# An antibody Fv against a PadR family regulator

The target was a PadR family transcriptional regulator from Faecalibaculum rodentium, or possibly one domain of it.

Target sequence: MYENDLPLTESMFYILLALHEPRHGYAITQAVEQMTCSRVKLGAGTLYGALKTMQKKGWIEPCGEAPGSRGKKEYRLTREGSEVFEAETERMKEALKNAERVL

Starting Fv: VH: EVKLDETGGGLVQPGRPMKLSCVASGFDFVFAEMNWVRQSPEKGLEWVAQIQLNDDEIETYYSDSVKGRFTISRDDSKSSVYLQMNNLRAEDMGIYYCTSTQLDDNYWGQGTLVTVSA VL: DVVMTQTPLSLPVSLGDQASISCRSSQSLDIPNAPAQLHWYLQKPGQSPKLLIYKVSNRASGVPDRFSGSGSGTDFTLKISRVEAEDLGVYFCSQTSKESDTFGGGTKLEIK

Modelled complex:
């Protein structure tokens, strides 16, 4: 139960979605941009601010570096990160179900 | 369209400094890996220096031949990367290219000529 | 530094021929569970180098499928199945797998 953590910001939601595969920071921004058809564009400040917060909350963790001599740090979801993402998804389903009463 | 425009080359005496600039456009500059690569008839292509953003920290790397003499830097507000070259030597002579890499995309400028002559 | 050795230094061909260029590294470029960071560039006369192949075998955007790359360990090959006039120039391999990035000495592709 993650009631005190919800709702997520839109940036946090899409970052957690993108991290269902391990990714470094720029790769996260590109995955989010692609899945939202360029509606959500994450700048470095927003991205790394959110990553720092979510790492502190235990939702994501470092998981090595991309290949090469100067590989970039990658992140992945933790179990807690997957659970909070699912809780947010259920919150959105409830909101949509209620909105359908008038749509 | 990606554009990389190098400036600052010219004739310099050995032991003197020179600063190169590269103005970039057409990509997410903050996230790009930016490099200087030089080319001479004697040595061919040589990587010189790199600057990148990795996990919110600026990282710089240098080839052994320039370490301690050259400094790469960037100014995100101007989408520009710089190469400060101190104590220039004859072996530093060549065409200096600014390059960028974003994921698997890679681009080169047209280069700026550095001539080191007494 | 990893030394990259290209052969031949000069490769005269007729249009329509197959061409093959070798790149050998002084150390293995193998990376566990990933392609080597071995790349190929073409520098046409009067131009800057342009990426052709990245990570051994991947064609850069806009590169025709007559270009192919292969290899592993210390031995890598670029092949051009049917040489065209626009393919003339100097080919370079490079590695970004180890320490400092390094380039091969180049192979000049020219018409007989």
């Amino acid at each position: 139960m993650y009631e005190n953590d919800l709702p997520l910001t839109e940036s946090m939601f899409y970052i957690l979605l993108a991290l269902h595969e391990p990714r470094h920071g720029y790769a996260i921004t590109q995955a989010v941009e692609q899945m939202t058809c360029s509606r959500v564009k994450l700048g470095a400040g927003t991205l790394y601010g959110a990553l720092k917060t979510m790492q502190k909350k235990g939702w994501i963790e470092p998981c090595g570096e991309a290949p090469g001599s100067r590989g970039k740090k990658e992140y992945r979801l933790t179990r807690e990160g997957s659970e909070v993402f699912e809780a947010e998804t259920e919150r959105m389903k409830e909101a949509l179900k209620n909105a359908e009463r008038v749509l | 369209e990606v554009k990389l425009d190098e400036t600052g080359g010219g004739l310099v005496q050995p032991g003197r400094p020179m600063k190169l600039s590269c103005v970039a456009s057409g990509f997410d500059f903050v996230f790009a890996e930016m490099n200087w690569v030089r080319q001479s008839p004697e040595k061919g292509l040589e990587w010189v220096a790199q600057i990148q953003l990795n996990d919110d920290e600026i990282e710089t790397y240098y080839s052994d031949s320039v370490k301690g003499r050259f400094t790469i830097s960037r100014d995100d507000s101007k989408s520009s990367v710089y190469l400060q070259m101190n104590n220039l030597r004859a072996e530093d002579m060549g065409i200096y290219y600014c390059t960028s890499t974003q994921l698997d995309d890679n681009y080169w400028g047209q280069g700026t000529l550095v001539t080191v002559s007494a | 530094d990893v030394v990259m050795t290209q052969t031949p230094l000069s490769l005269p061909v007729s249009l329509g021929d197959q061409a093959s260029i070798s790149c050998r590294s002084s150390q293995s470029l193998d990376i566990p569970n990933a392609p080597a960071q071995l790349h190929w560039y073409l520098q046409k006369p009067g131009q800057s180098p342009k990426l052709l192949i990245y990570k051994v075998s991947n064609r850069a955007s806009g590169v025709p499928d007559r270009f192919s790359g292969s290899g592993s360990g210390t031995d890598f090959t670029l092949k051009i199945s049917r040489v065209e006039a626009e393919d003339l120039g100097v080919y370079f391999c490079s590695q970004t797998s180890k320490e400092s990035d390094t380039f091969g000495g180049g192979t000049k592709l020219e018409i007989k």

The site combined a helical surface, including target Tyr26, Ala44, Leu47 and Tyr48, with a loop and strand bearing the basic Arg70, Lys72 and Lys73. In the starting Fv, heavy Phe31 lay against the helices, while heavy CDR2 and light CDR3 met the basic stretch. Numbering is sequential along each chain, and antibody residues are marked heavy or light.

All structures and binding effects here were computed and would need confirming by experiment. Each mutant was made from, and compared with, the working design, meaning the best so far. Replacements were carried forward only where stated.

## Heavy L53V

Predicted affinity fell with heavy L53V. The CDR2 leucine had grazed target Ala44, Tyr48 and Lys72, whereas valine brushed only Lys72. The shorter side chain probably lacked the reach to cover the helical surface.

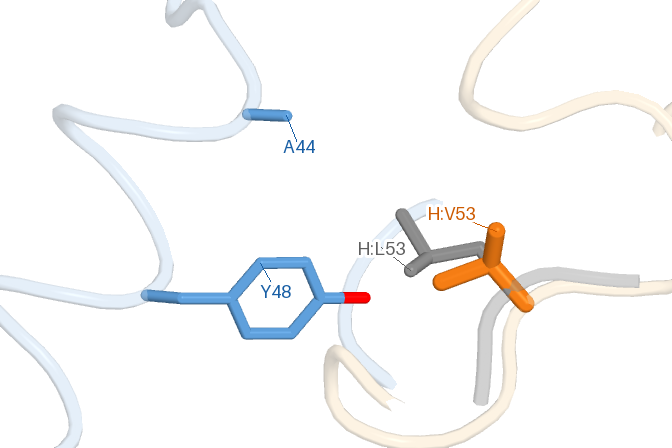
Heavy L53V is shown near target Ala44 and Tyr48, with the old side chain gray, the new one orange and target residues blue. These views use one predicted model apiece and draw its polar contacts as dashes; some don't hold up in repeat predictions, and the text doesn't count them.

## Heavy D28L + heavy D56T

Heavy D28L + D56T was predicted to diminish binding sharply. Leucine in CDR1 still lay against target Tyr26, and threonine in CDR2 against Tyr48, although heavy Asp55 lost its packing with target Tyr75. Removing two negative charges near a basic site may have mattered, but the contacts hardly explained so large a drop.

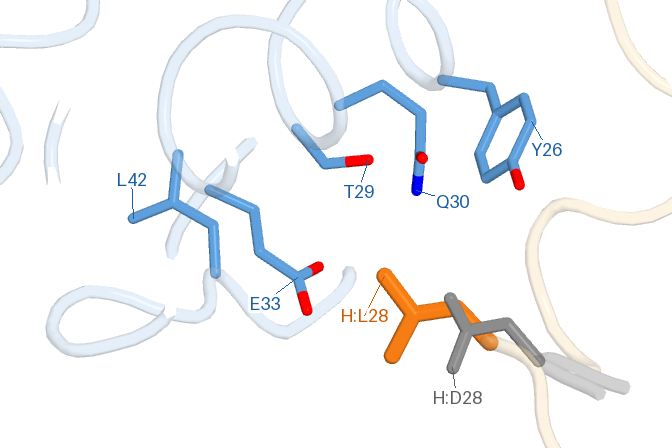
Heavy D28L is shown with target Tyr26, Thr29, Gln30, Glu33 and Leu42.

## Heavy Q50S + light S97Q

Heavy Q50S + light S97Q outperformed the working design in silico, and both replacements were kept. Where glutamine in heavy CDR2 had only skimmed target Arg70, serine packed against it and formed a hydrogen bond. The new glutamine in light CDR3 turned a marginal contact with target Ser69 into a hydrogen bond between backbones.

Heavy Glu33 also exchanged its contact with target Lys72 for a salt bridge to Arg70, while heavy Trp47 and light Ile31 lost packing. The small serine plausibly let the arginine settle among polar partners, although neither replacement was tested alone.

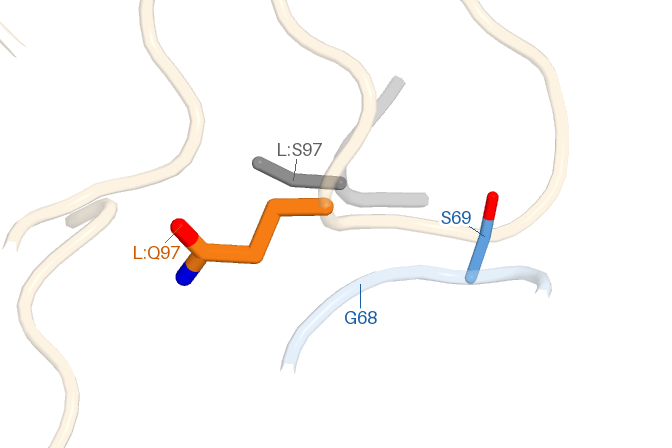
Light S97Q appears beside target Gly68 and Ser69.

## Heavy L53V, repeated

On this background, heavy L53V gave much lower predicted affinity. Leucine now rested against target Tyr48, and valine gave up that contact, while heavy Asp55 stopped packing with target Tyr75. The same shortening probably cost more because there was more to lose.

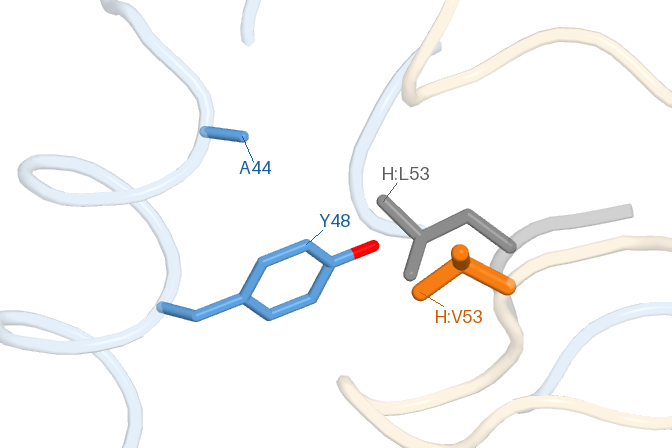
Heavy L53V is drawn with target Ala44 and Tyr48.

## Heavy F31A

Heavy F31A was expected to hurt binding severely. The CDR1 phenylalanine had nestled among target Tyr26, Thr29, Ala44, Leu47 and Tyr48, its backbone hydrogen-bonded to Lys72. With alanine, no reliable binding arrangement emerged. A methyl group buries far less surface than an aromatic ring, which suggested that the ring was a hydrophobic anchor.

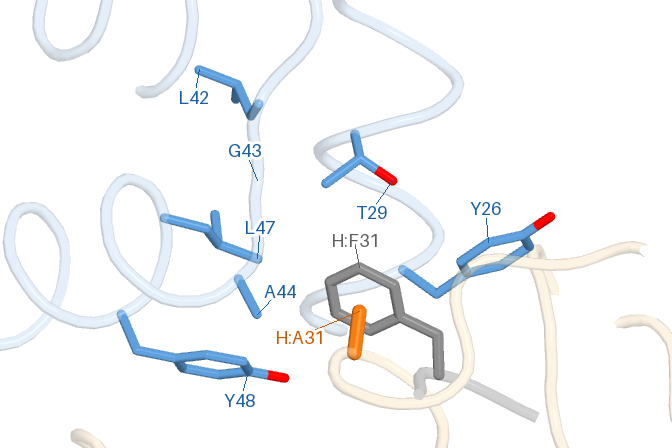
Heavy F31A is shown among target residues including Tyr26, Thr29, Ala44, Leu47 and Tyr48.

## Heavy N35E + heavy Q52R

The heavy N35E + Q52R mutant underperformed in silico. Glutamate, like asparagine, scarcely reached target Arg70. Arginine kept the glutamine's hydrogen bond to the Arg70 backbone and added packing against target Arg70 and Lys72, but heavy Asp28, Phe31 and Ser50 each lost an interaction. A positive charge beside two basic residues may have outweighed the added contact.

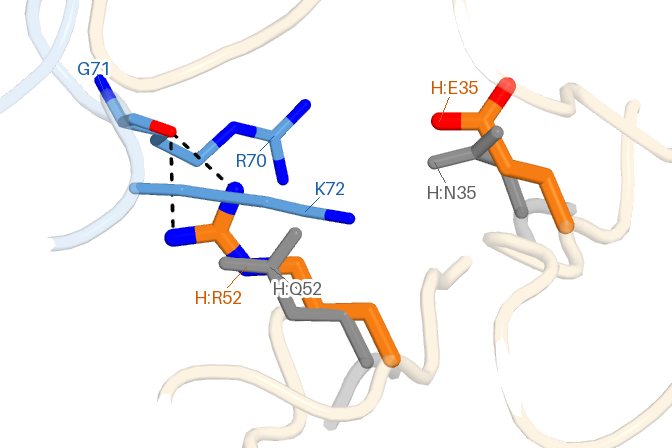
Heavy Q52R + N35E appears with target Arg70, Gly71 and Lys72.

## Heavy Q102K + light I31T

Predicted affinity was lower for heavy Q102K + light I31T. Lysine in heavy CDR3 preserved the packing against target Tyr26, but heavy Asp28 lost its contact with that ring. Threonine in light CDR1 gave up a faint contact with target Pro67. New packing by heavy Trp47 and light Ala34 left a mixed picture with no clear cause.

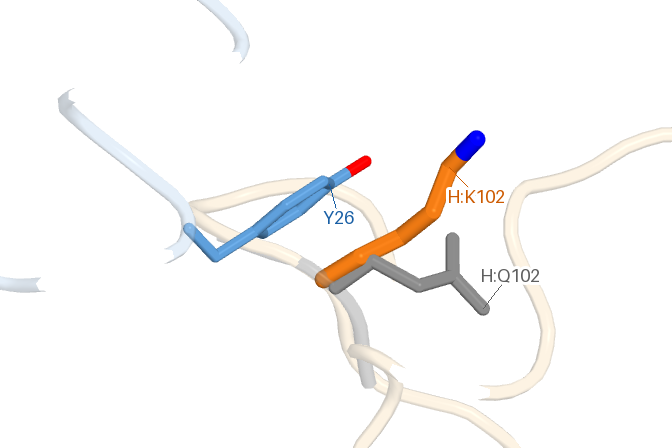
Heavy Q102K is shown beside target Tyr26.

## Heavy N54R

Heavy N54R was predicted to diminish binding. The CDR2 asparagine had lain against target Lys72 and hydrogen-bonded to the Lys73 backbone. Arginine instead formed a salt bridge with target Glu65 and a hydrogen bond to the Gly71 backbone. These apparently did not make up for losing the original contacts and bringing positive charge near the lysines.

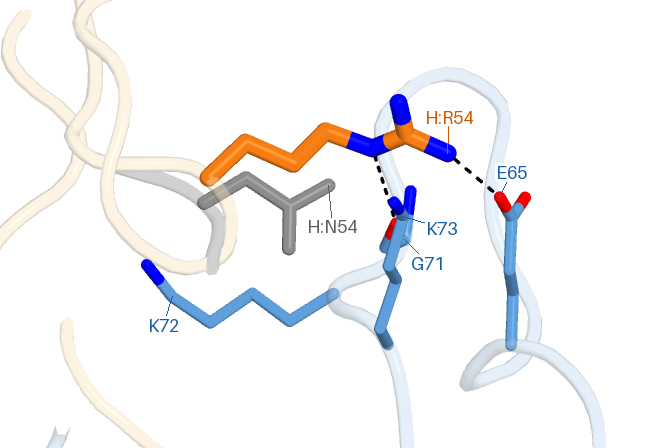
Heavy N54R is drawn with target Glu65, Gly71, Lys72 and Lys73.

## Heavy E33V + heavy L103E

With heavy E33V + L103E, predicted affinity fell. Valine touched target Arg70 but could not replace the salt bridge. In CDR3, leucine had covered target Tyr26, Ala27 and Gln30, whereas glutamate retained only Tyr26 and hydrogen-bonded to His24. Further hydrogen bonds appeared along heavy CDR2, yet the lost charge pairing and nonpolar coverage probably counted for more.

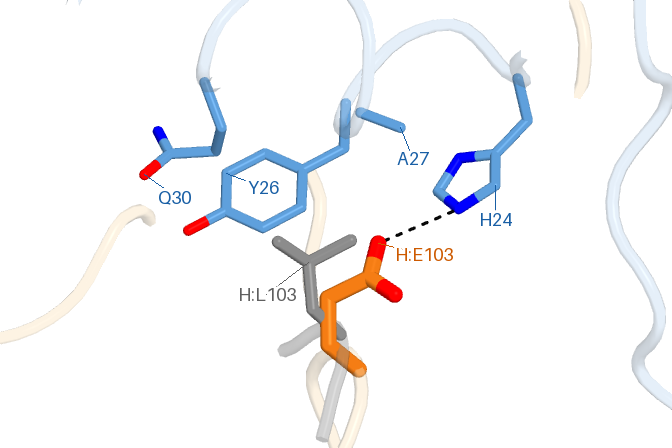
Heavy L103E appears with target His24, Tyr26, Ala27 and Gln30.

## Heavy Q52F + light E99D

Heavy Q52F + light E99D was expected to hurt binding. Phenylalanine leaned on target Arg70 and Lys72 but lacked the amide that had bonded to the Arg70 backbone. In light CDR3, aspartate lost the glutamate's backbone hydrogen bond to target Ser69. Extra packing seemed a poor substitute for polar contacts along this loop.

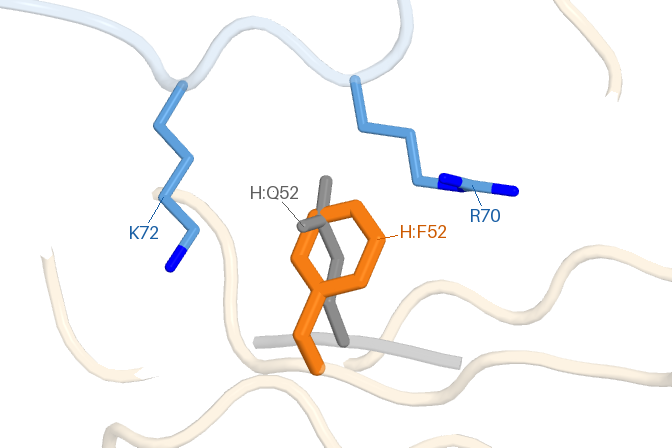
Heavy Q52F is shown with target Arg70 and Lys72.

## Heavy E33K + heavy N35H

Predicted affinity fell steeply with heavy E33K + N35H. Lysine reached the backbone of target Arg70 and lay against Lys72, but the salt bridge was gone and heavy Ser50 no longer packed with the arginine. Histidine lost the asparagine's marginal contact there. Charge reversal was the likeliest cause, though it was not tested separately.

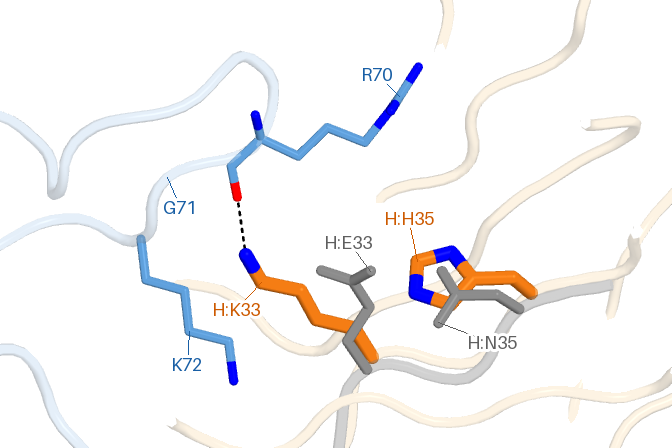
Heavy E33K + N35H is drawn beside target Arg70, Gly71 and Lys72.

## Heavy N35G + heavy D56Q

Heavy N35G + D56Q underperformed the working design in silico. Glycine lost a glancing contact with target Arg70, while glutamine rested on target Tyr48 as aspartate had. These small differences did not explain the result, although glycine might have loosened the support for CDR1.

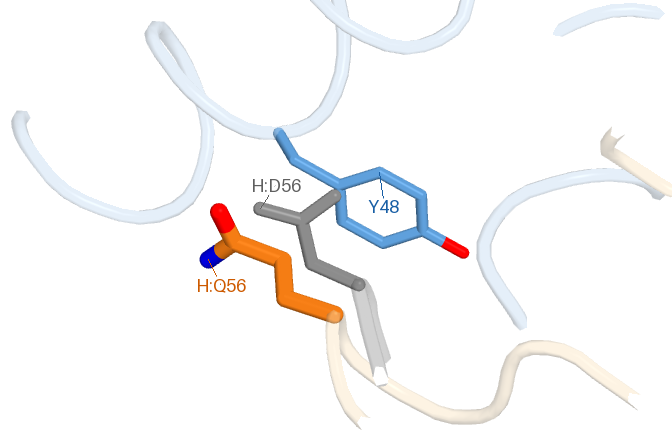
Heavy D56Q appears next to target Tyr48.

## Heavy N54D

Predicted affinity rose with heavy N54D, which joined the working design. Aspartate kept both the packing against target Lys72 and the hydrogen bond to the Lys73 backbone, though heavy Asp55 lost packing with target Tyr75. The benefit was probably electrostatic, since nearly the same shape now carried a negative charge beside two lysines. That reading also fitted the decline with arginine here.

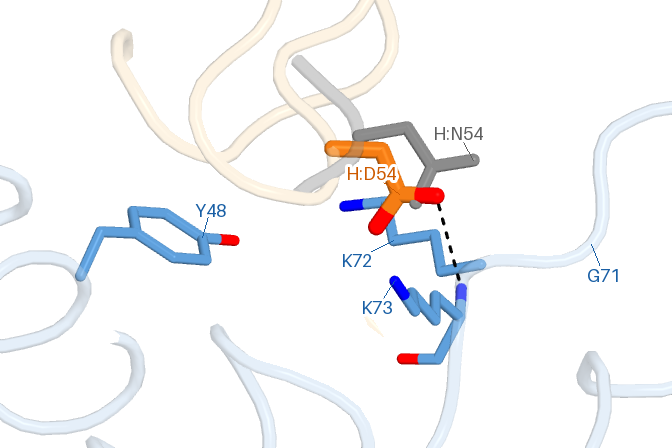
Heavy N54D is shown with target Tyr48, Gly71, Lys72 and Lys73.

## Heavy D56N

Heavy D56N left predicted affinity essentially unchanged and was not kept. Asparagine lay against target Tyr48 just as aspartate had, although heavy Asp28 lost a hydrogen bond to target Tyr26. Charge appeared dispensable at heavy position 56 when size and polarity were preserved.

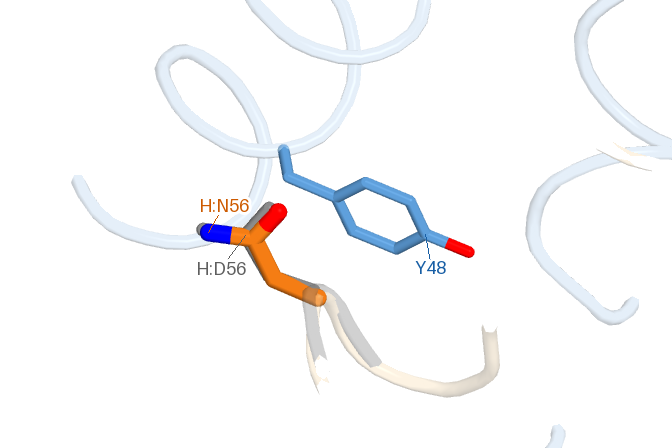
Heavy D56N is drawn beside target Tyr48.

## Light D101W

Light D101W was predicted to diminish binding. The CDR3 aspartate had formed a salt bridge with target Arg70, whereas tryptophan only packed against it. Heavy Asp28 and Phe31 also lost interactions, despite gains along the light chain. The arginine seemed to prefer a countercharge to a bulky aromatic neighbor.

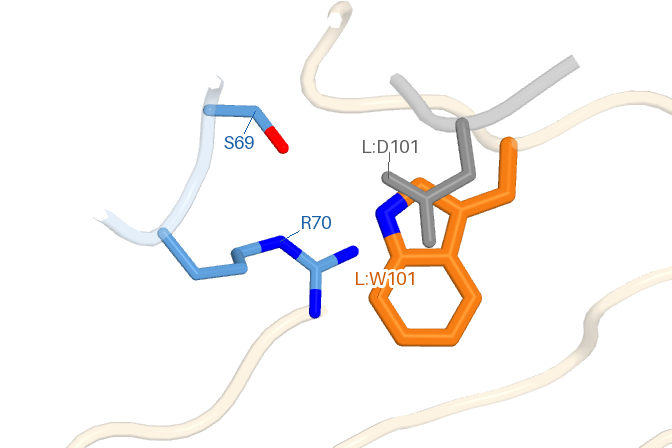
Light D101W appears with target Ser69 and Arg70.

## Heavy S50N + heavy D55E

For heavy S50N + D55E, predicted affinity was lower. Asparagine still touched target Arg70 but lost the serine's hydrogen bond. Glutamate kept the salt bridge to target Lys73 but not the hydrogen bond to Tyr75, and heavy Asp28 disengaged from target Tyr26. Both larger side chains probably placed their polar groups less precisely.

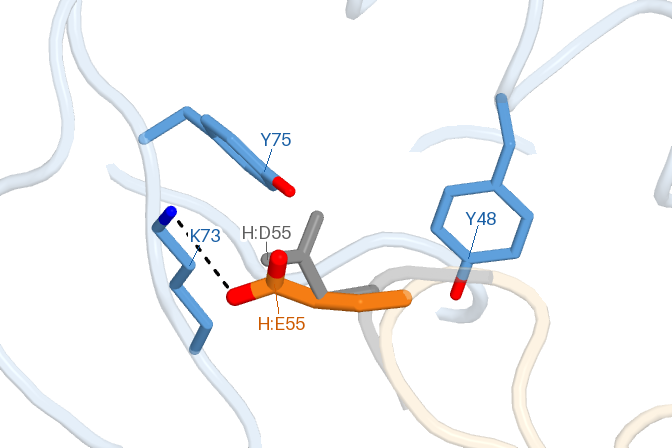
Heavy D55E is shown with target Tyr48, Lys73 and Tyr75.

## Heavy D56F

Heavy D56F underperformed by a wide margin in silico. Phenylalanine maintained contact with target Tyr48, but heavy Leu103 lost its packing with target Ala27 and Gln30. Because asparagine had been tolerated, bulk or lost polarity was a likelier cause than lost charge, perhaps shifting the antibody on the helices.

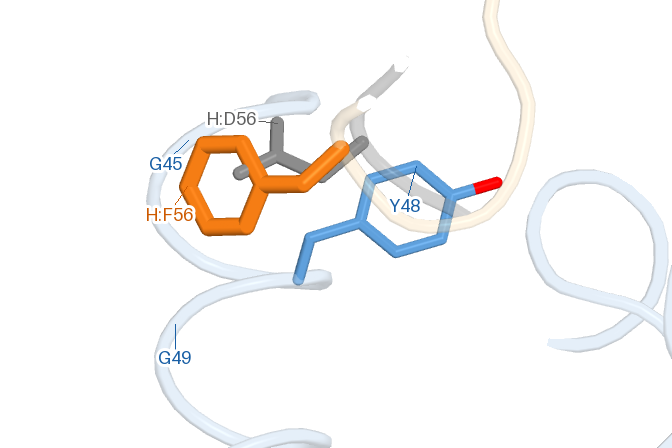
Heavy D56F is drawn with target Gly45, Tyr48 and Gly49.

## Heavy L53I + heavy D55S

Heavy L53I + D55S was expected to hurt binding greatly. Isoleucine, branched near the backbone like valine, only brushed target Tyr48 where leucine had packed. Serine retained the hydrogen bond to target Tyr75 but lost the salt bridge and packing with Lys73. Either loss could have contributed.

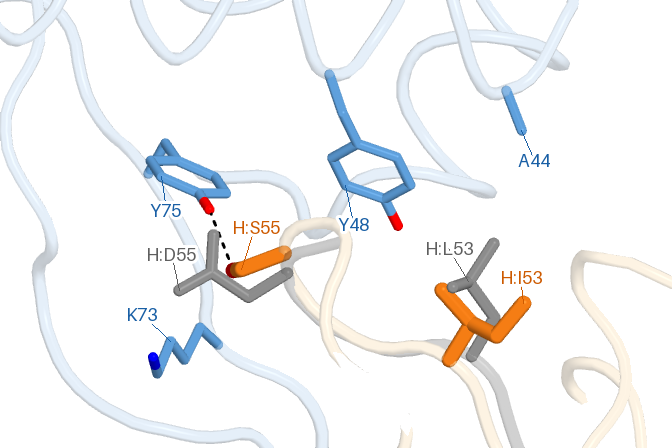
Heavy D55S + L53I appears with target Ala44, Tyr48, Lys73 and Tyr75.

## The resulting design

The best design overall carried heavy Q50S + heavy N54D + light S97Q. Its predicted affinity was higher than that of the starting Fv, and its interface was modelled with confidence.

Final Fv: VH: EVKLDETGGGLVQPGRPMKLSCVASGFDFVFAEMNWVRQSPEKGLEWVASIQLDDDEIETYYSDSVKGRFTISRDDSKSSVYLQMNNLRAEDMGIYYCTSTQLDDNYWGQGTLVTVSA VL: DVVMTQTPLSLPVSLGDQASISCRSSQSLDIPNAPAQLHWYLQKPGQSPKLLIYKVSNRASGVPDRFSGSGSGTDFTLKISRVEAEDLGVYFCSQTQKESDTFGGGTKLEIK

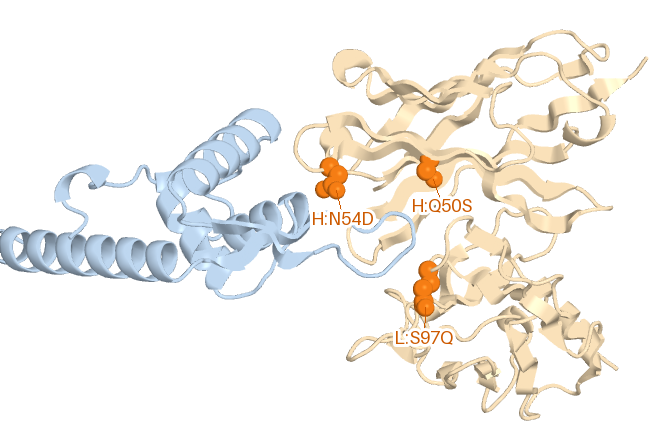
The whole final complex is shown with the target pale blue, the binder pale orange and side chains that differ from the start as orange spheres.

## What the target asks of a binder

On the helices, the predictions favored an aromatic anchor at heavy Phe31 and leucine at heavy position 53, reaching target Tyr48. Heavy position 56 suited a small polar residue, either aspartate or asparagine. Heavy Asp28, Gln102 and Leu103 around target Tyr26 seemed worth retaining, though they were changed only in pairs.

Along the basic stretch, the predictions favored acids and well-placed hydrogen bonds. Heavy Glu33, Ser50 and Gln52 joined light Asp101 around target Arg70, while heavy Asp54 and Asp55 met target Lys72, Lys73 and Tyr75. The light CDR3 backbone held target Ser69.

The predictions argued against adding positive charge, removing salt-bridging acids, shrinking the anchor, or placing beta-branched residues at heavy position 53 or bulk at heavy position 56. They favored matching charge and side-chain length over simply adding contacts.